Designing a nanobody against Marinomonas CasE

A lysine near the C terminus of Marinomonas CasE, a subunit of the CRISPR Cascade complex, offers a binder both a charged tip and a long hydrocarbon stem. It lies on a surface made mostly of strands, which is the site for this nanobody.

Target sequence: MFLSKVSFQSSDQARLMLAGLGNKGVYSSHQALWQLFTNDEARSFLFREEQDGQGRPVFYVQSENEPEVDSSCFKVQSKRFEPKLYSGQRLSFSLRANPTVTVKNFQGKNQRHDVMMHAKRNAKHDGVTDPEEVKALMEQAAQQWLAAPDRLQDWGITLDALPFIKSYQQHRSRKSSDTTIQFSSVDYEGVLTVQDPDRFIGKLKQGVGKSKALGCGLILIKPI

Starting nanobody: QVQLVESGGGVVQPGRSLRLSCAASGSISSIDTMGWYRQAPGKQRELVASIVIRIGLTNYADSVKGRFTISRDNSKNTMYLQMNSLKPEDTAVYYCYAIPDVLEYLFNPEGYAYWGQGTQVTVSS

Predicted complex (target, then binder):
Amino acid sequence: MFLSKVSFQSSDQARLMLAGLGNKGVYSSHQALWQLFTNDEARSFLFREEQDGQGRPVFYVQSENEPEVDSSCFKVQSKRFEPKLYSGQRLSFSLRANPTVTVKNFQGKNQRHDVMMHAKRNAKHDGVTDPEEVKALMEQAAQQWLAAPDRLQDWGITLDALPFIKSYQQHRSRKSSDTTIQFSSVDYEGVLTVQDPDRFIGKLKQGVGKSKALGCGLILIKPI
Amino acid sequence: QVQLVESGGGVVQPGRSLRLSCAASGSISSIDTMGWYRQAPGKQRELVASIVIRIGLTNYADSVKGRFTISRDNSKNTMYLQMNSLKPEDTAVYYCYAIPDVLEYLFNPEGYAYWGQGTQVTVSS
Repeated sequence: MFLSKVSFQSSDQARLMLAGLGNKGVYSSHQALWQLFTNDEARSFLFREEQDGQGRPVFYVQSENEPEVDSSCFKVQSKRFEPKLYSGQRLSFSLRANPTVTVKNFQGKNQRHDVMMHAKRNAKHDGVTDPEEVKALMEQAAQQWLAAPDRLQDWGITLDALPFIKSYQQHRSRKSSDTTIQFSSVDYEGVLTVQDPDRFIGKLKQGVGKSKALGCGLILIKPI
Repeated sequence: QVQLVESGGGVVQPGRSLRLSCAASGSISSIDTMGWYRQAPGKQRELVASIVIRIGLTNYADSVKGRFTISRDNSKNTMYLQMNSLKPEDTAVYYCYAIPDVLEYLFNPEGYAYWGQGTQVTVSS
């Protein structure tokens, strides 16, 4: 598979595309990045949107196929990504995720909530008013979501420490004039140990959790 | 760019102590991991100790556990290696290294890590 860093060219076409993205949120970023994969079927890539020192978007893209490097809008750096994983291997990771929890209401019906918003709502219900205490409870919920034993076993990893919460954001993105997408994202950083290399490589390829089309679920790794 | 400057090497007798320092400068806000490698003549470079800065996680080679301690002074952007109970087998060139965060690492033109110039440690009678 391929890992790419995607930024904007200094062309007039790039400036027009930047203007269009700035008002529409992360959903439009997914649509714009499809231009790099003109021969691909359906959703075949994962991405994460960052900003450069001038506030312009920079994308980290993982794909099965090599992206087009000759673009009037994009500047693309691409490399093969073929990690050789082994059991007991320790890696640093970065992950933007959309953590959710499902709870039953009084009627026994399942309802899905963002873990950060769920924790905030519970803190308010319990009379917690200090903004820093609310923030700490929200971060703890996000840490516990990633550290959940069933999740870690499914991903074929353990965590060497509680993950660092680098940031969390509430997103609003317009899909159409009648439809607004709302979700929360959490940027995790930490150290993991590979327990099941085949399972973990599968999760690296397919991505993890919700909102992949909105720039979540891409696990990025490096040596310690 | 990140620049790393080691100091504190020298010649000492077995059983004595040395403290190595590594001062970091430049674009240091993106550094995730710092540590020390060593290389004895005719041998491969080996990890001695490392620290993952944001979570405080330390790692030591088995040969130095309980004798060496890695620490950091955030106010001076300086990392230390306290080396106690030194043995002749600890004789090597010691290199400070730093690895950027995952996003910077992935497309870093400097390769995997930034390296210092090395400092010689000699343990002899």

The structures and binding outcomes here are all predictions, with no laboratory measurement behind them. Residues are numbered sequentially along each chain, not by an antibody scheme.

That lysine, target K222, initially meets the binder's CDR1 and CDR3 loops. CDR2 covers target F164 and V191, and CDR3 extends toward target Y60 and K79. Each candidate makes one change to the template, the best design so far, and is compared with it.

What happens when D32E lengthens an acidic side chain in CDR1?

Result: The modelled interaction gets stronger, and this candidate becomes the template. Glutamate keeps aspartate's hydrogen bond to target S92 and salt bridge to K222, although neither it nor binder I99 now rests against that lysine. Binder L106 gains contact with target Y60. The extra reach may let the same polar bonds form more comfortably.

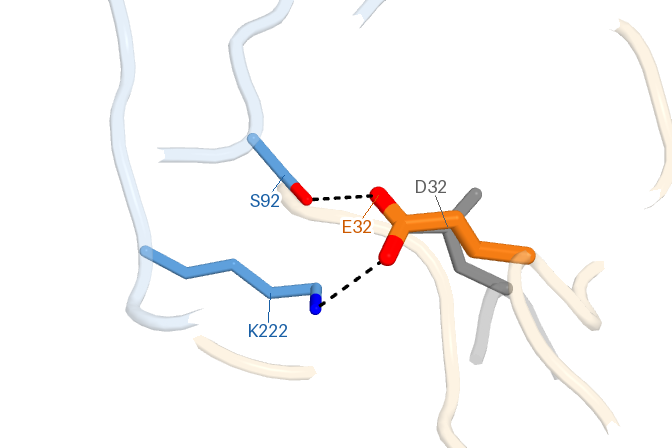
D32E beside target S92 and K222, with the old side chain gray, the new one orange and target residues blue. Dashes in these pictures mark polar contacts in a single prediction; the text follows the consensus of the predictions, so the two can differ.

Does it matter if I55L moves a side-chain branch in CDR2?

Result: The candidate ranks about the same, so the template stays. Both residues lie against target F164, G190 and V191, with leucine trading A161 for P163. Binder L103 also picks up target R48, and binder Y112 picks up P223. Either hydrophobic shape seems to suit the patch.

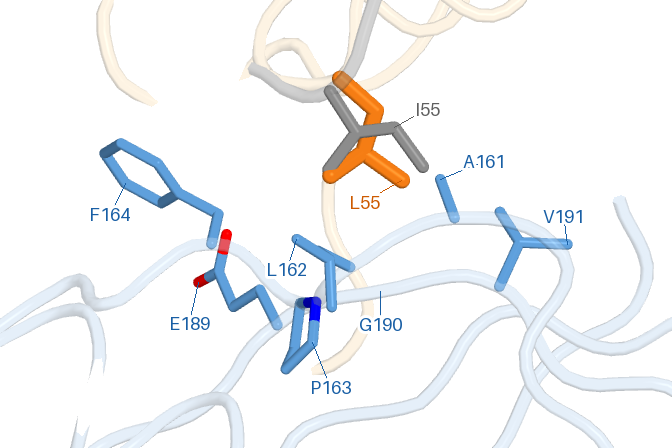
I55L with target A161, P163, F164, G190 and V191.

How does P100L, which replaces a proline in CDR3, fare?

Result: This is a better predicted binder, and the template now carries D32E/P100L. Both proline and leucine only graze target K222, and binder D101 loses a salt bridge to target K166, so the contacts do not explain the gain. Removing proline's backbone constraint may help the loop settle.

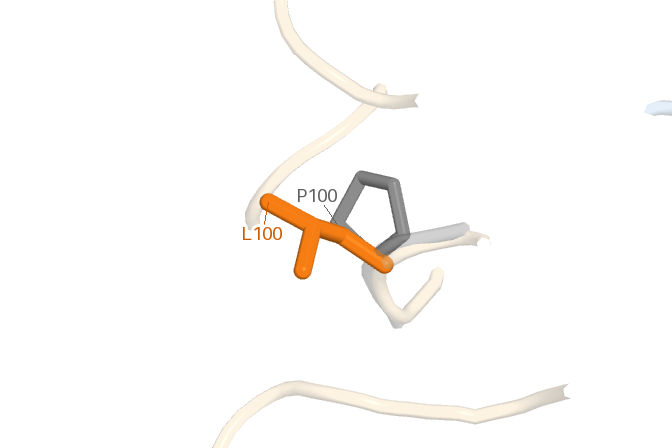
P100L, with no target residue near enough to be drawn.

What does a larger ring system, Y105W, do in CDR3?

Result: Predicted binding is essentially unchanged, and tyrosine stays. Tryptophan leans on target K222 and P223 just as tyrosine does, while binder L106 loses target L3. The added bulk finds no new partner.

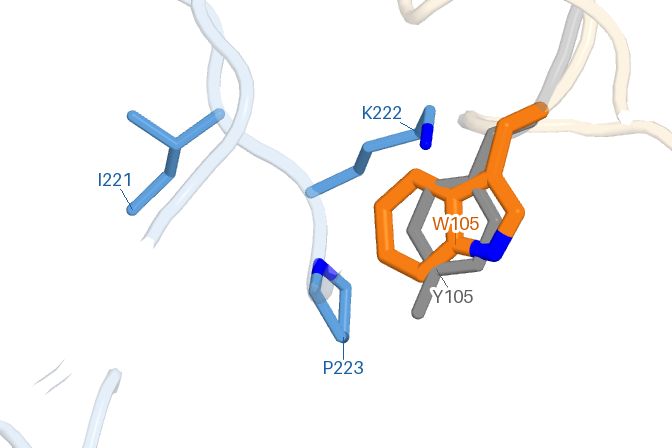
Y105W with target I221, K222 and P223.

How does the CDR3 change L103I compare with the template?

Result: The two rank about level, and the change is not kept. Leucine touches target E50 and Y60, whereas isoleucine retains only Y60. The E50 contact apparently contributes little.

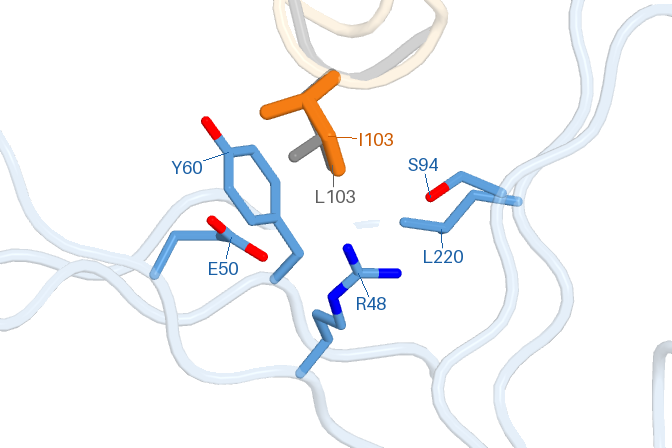
L103I with target R48, E50 and Y60.

What follows when S30T adds a methyl group in CDR1?

Result: The modelled interaction holds steady, as does the template. Neither serine nor threonine makes a lasting contact with the target, which probably explains the indifference.

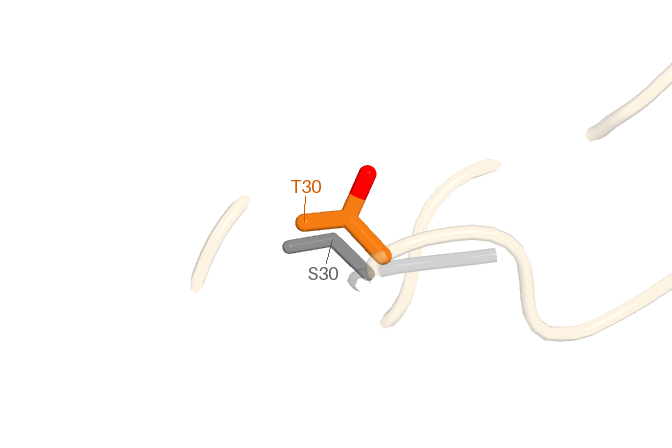
S30T, with no target residue within drawing range.

What if L103F puts an aromatic ring into CDR3?

Result: The candidate is a comparable predicted binder, so leucine remains. Phenylalanine keeps target E50 and Y60 and adds R48, S94 and L220. Binder D101 is no longer close to the like charge of target E189, but binder V102 loses target S92 and F93. These gains and losses may cancel.

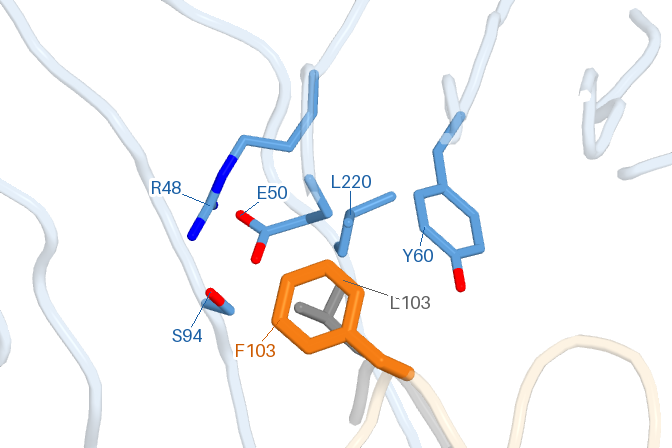
L103F with target R48, E50, Y60, S94 and L220.

How does CDR2 respond to the smaller, polar side chain of I55T?

Result: The design is predicted to bind more weakly and is set aside. Isoleucine sits snugly against target A161, F164, G190 and V191, while threonine only skims the area and loses V191. Since leucine is tolerated, the patch seems to need nonpolar bulk more than an exact shape.

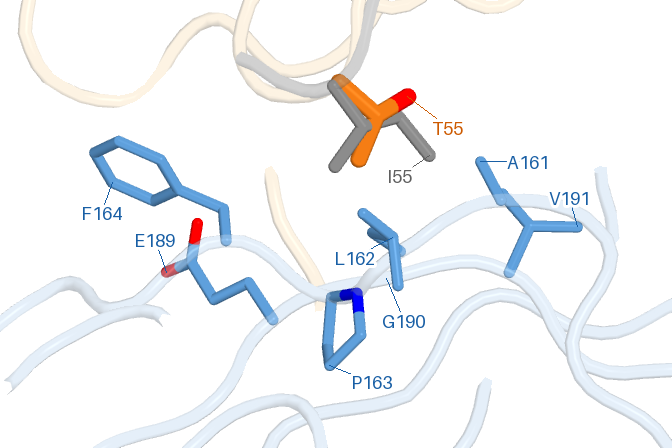
I55T with target A161, F164, G190 and V191.

What comes of F107L, which swaps a CDR3 ring for a branched chain?

Result: It ranks lower, and the template keeps phenylalanine. The ring spans target L3, S4, K5, Y60, Q77 and K79, of which leucine holds only K5. Hydrophobicity alone appears insufficient to bridge these strands.

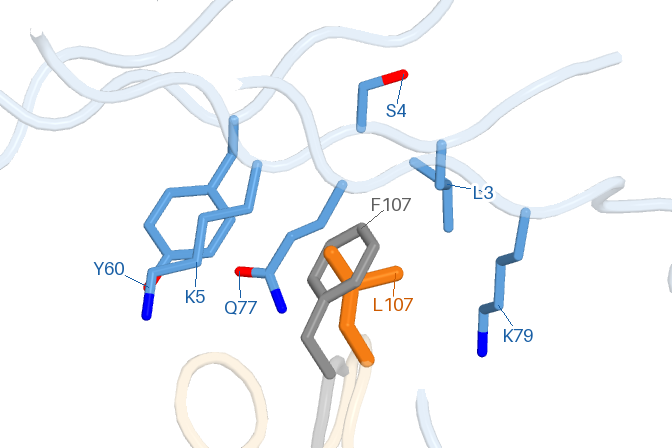
F107L with target L3, S4, K5, Y60, Q77 and K79.

What is the effect of shortening a CDR3 side chain with V102A?

Result: The modelled interaction gets weaker, so valine stays. Valine nestles among target S92, F93, S94, L220, I221 and K222, while alanine reaches only L220 and K222. Binder L103 gains target L220, but binder L106 loses target L3 and Y60. Alanine probably leaves a gap and unsettles the nearby loop.

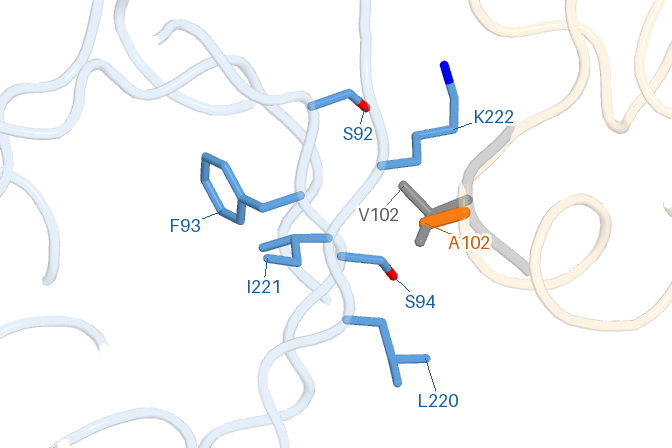
V102A with target S92, F93, S94, L220, I221 and K222.

Where does Y105I, an aliphatic replacement in CDR3, leave the design?

Result: It is a poorer predicted binder and is not carried forward. Isoleucine keeps target K222 but loses P223. The design falls behind even though binder D101 gains a salt bridge to target K166 and binder L103 reaches target L220. Tyrosine and tryptophan both cover the proline, suggesting that an aromatic face is what counts.

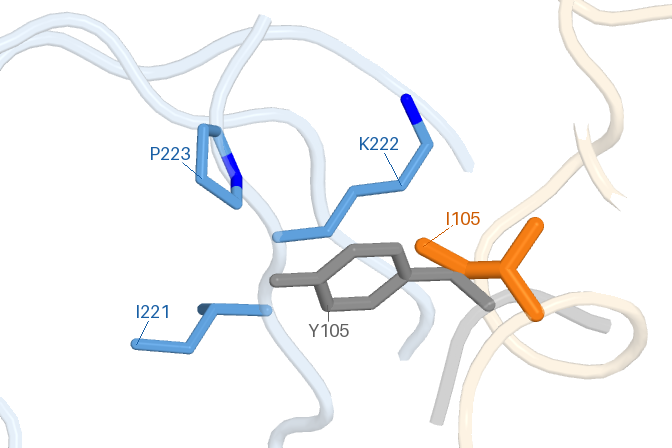
Y105I with target I221, K222 and P223.

How does the compact side chain of F107V perform in CDR3?

Result: Weaker binding is predicted, and the template stands. Valine merely brushes target K5 and Y60, giving up the rest of phenylalanine's footprint, and binder L106 loses target L3. Like leucine, it seems too small for this surface.

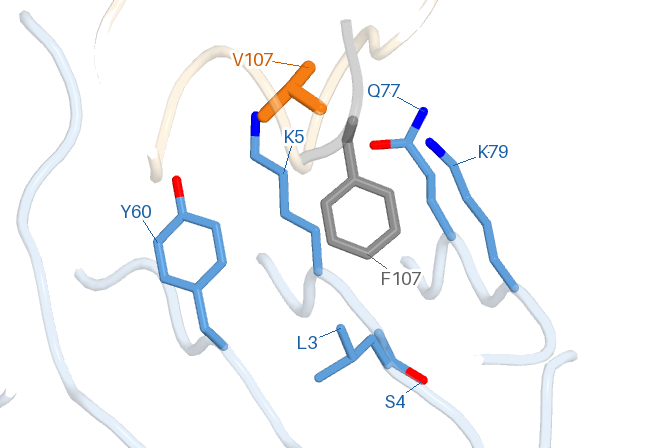
F107V with target L3, S4, K5, Y60, Q77 and K79.

What happens when L106E brings a negative charge into CDR3?

Result: The candidate ranks lower, so leucine is retained. Glutamate keeps the contact with target L3 and the backbone hydrogen bond to K79, and adds a salt bridge to K79, but it loses Y60 and L220. Binder L103 gains contact with target R48 and a backbone hydrogen bond to Y60. The new polar bonds apparently do not repay the lost hydrophobic cover.

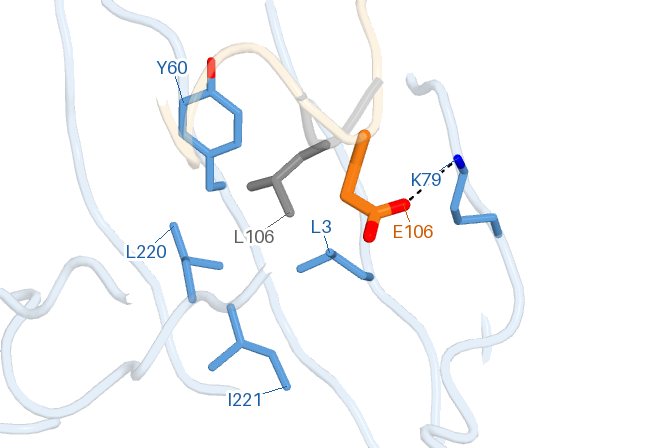
L106E with target L3, Y60, K79 and L220.

What does a hydroxyl on the CDR3 ring, F107Y, do?

Result: The modelled interaction weakens, and the change is dropped. Tyrosine keeps all of phenylalanine's partners and adds a hydrogen bond to the backbone of target L3, while binder L106 loses target Y60. The contacts do not clearly explain the decline. The hydroxyl may be costly to strip of water, or it may nudge the loop.

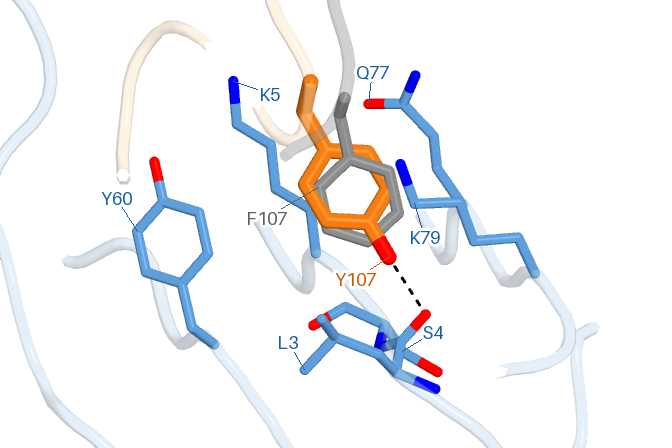
F107Y with target L3, S4, K5, Y60, Q77 and K79.

How does neutralizing a CDR3 charge with D101N turn out?

Result: Predicted binding is much the same, and the template is kept. Aspartate sits near the like charge of target E189, whereas asparagine makes only glancing contact with target K166 and K222. Binder R54 loses both its salt bridge to target E189 and its unfavorable closeness to K166. Relieved repulsion and lost attraction may balance out.

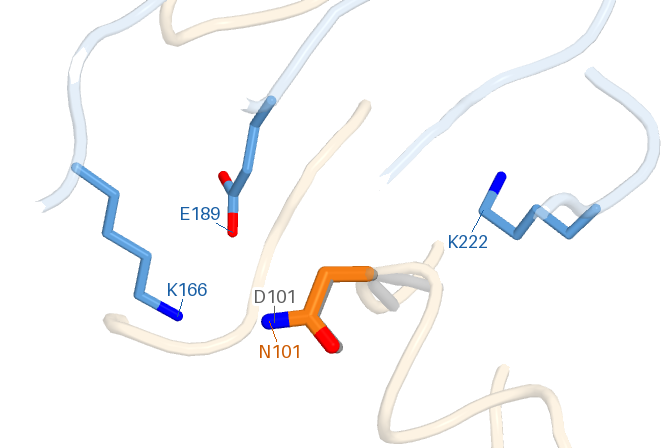
D101N with target K166, E189 and K222.

The best design overall carries D32E/P100L. It ranks far higher than the starting nanobody, and its interface is predicted with confidence.

Final nanobody: QVQLVESGGGVVQPGRSLRLSCAASGSISSIETMGWYRQAPGKQRELVASIVIRIGLTNYADSVKGRFTISRDNSKNTMYLQMNSLKPEDTAVYYCYAILDVLEYLFNPEGYAYWGQGTQVTVSS

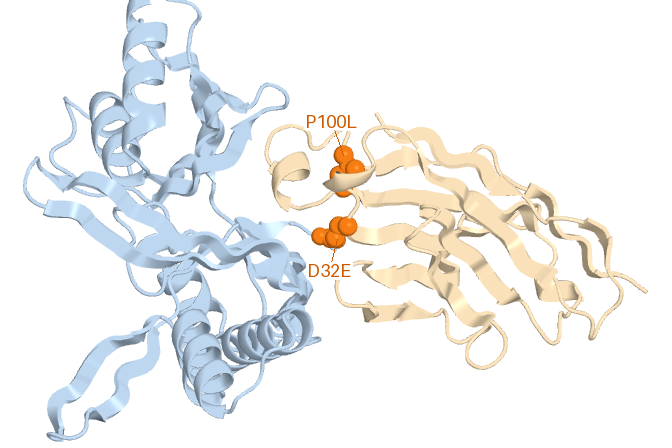
The whole final complex, with the target pale blue, the binder pale orange and the changed side chains E32 and L100 as orange spheres.

Against this target, the predictions favor a closely fitted hydrophobic CDR3. That means valine at binder position 102, between the target strands bearing S92 and K222, and an aromatic ring at 105 over target P223. It also means leucine at 106 against target L3, Y60 and L220, and phenylalanine at 107 across target K5, Y60 and K79. Leucine is preferred to proline at 100, despite hardly meeting the target.

Outside CDR3, the predictions favor glutamate at binder position 32, paired with target S92 and K222, and isoleucine or leucine at 55, against target F164 and V191. Binder positions 30, 101 and 103 tolerate the changes tried without benefit. The changes to avoid are shrinking 102, putting a small polar residue at 55 or an acid at 106, replacing the rings at 105 or 107 with aliphatic chains, and adding a hydroxyl at 107. On these nonpolar contacts, an extra hydrogen bond or salt bridge does not guarantee tighter predicted binding.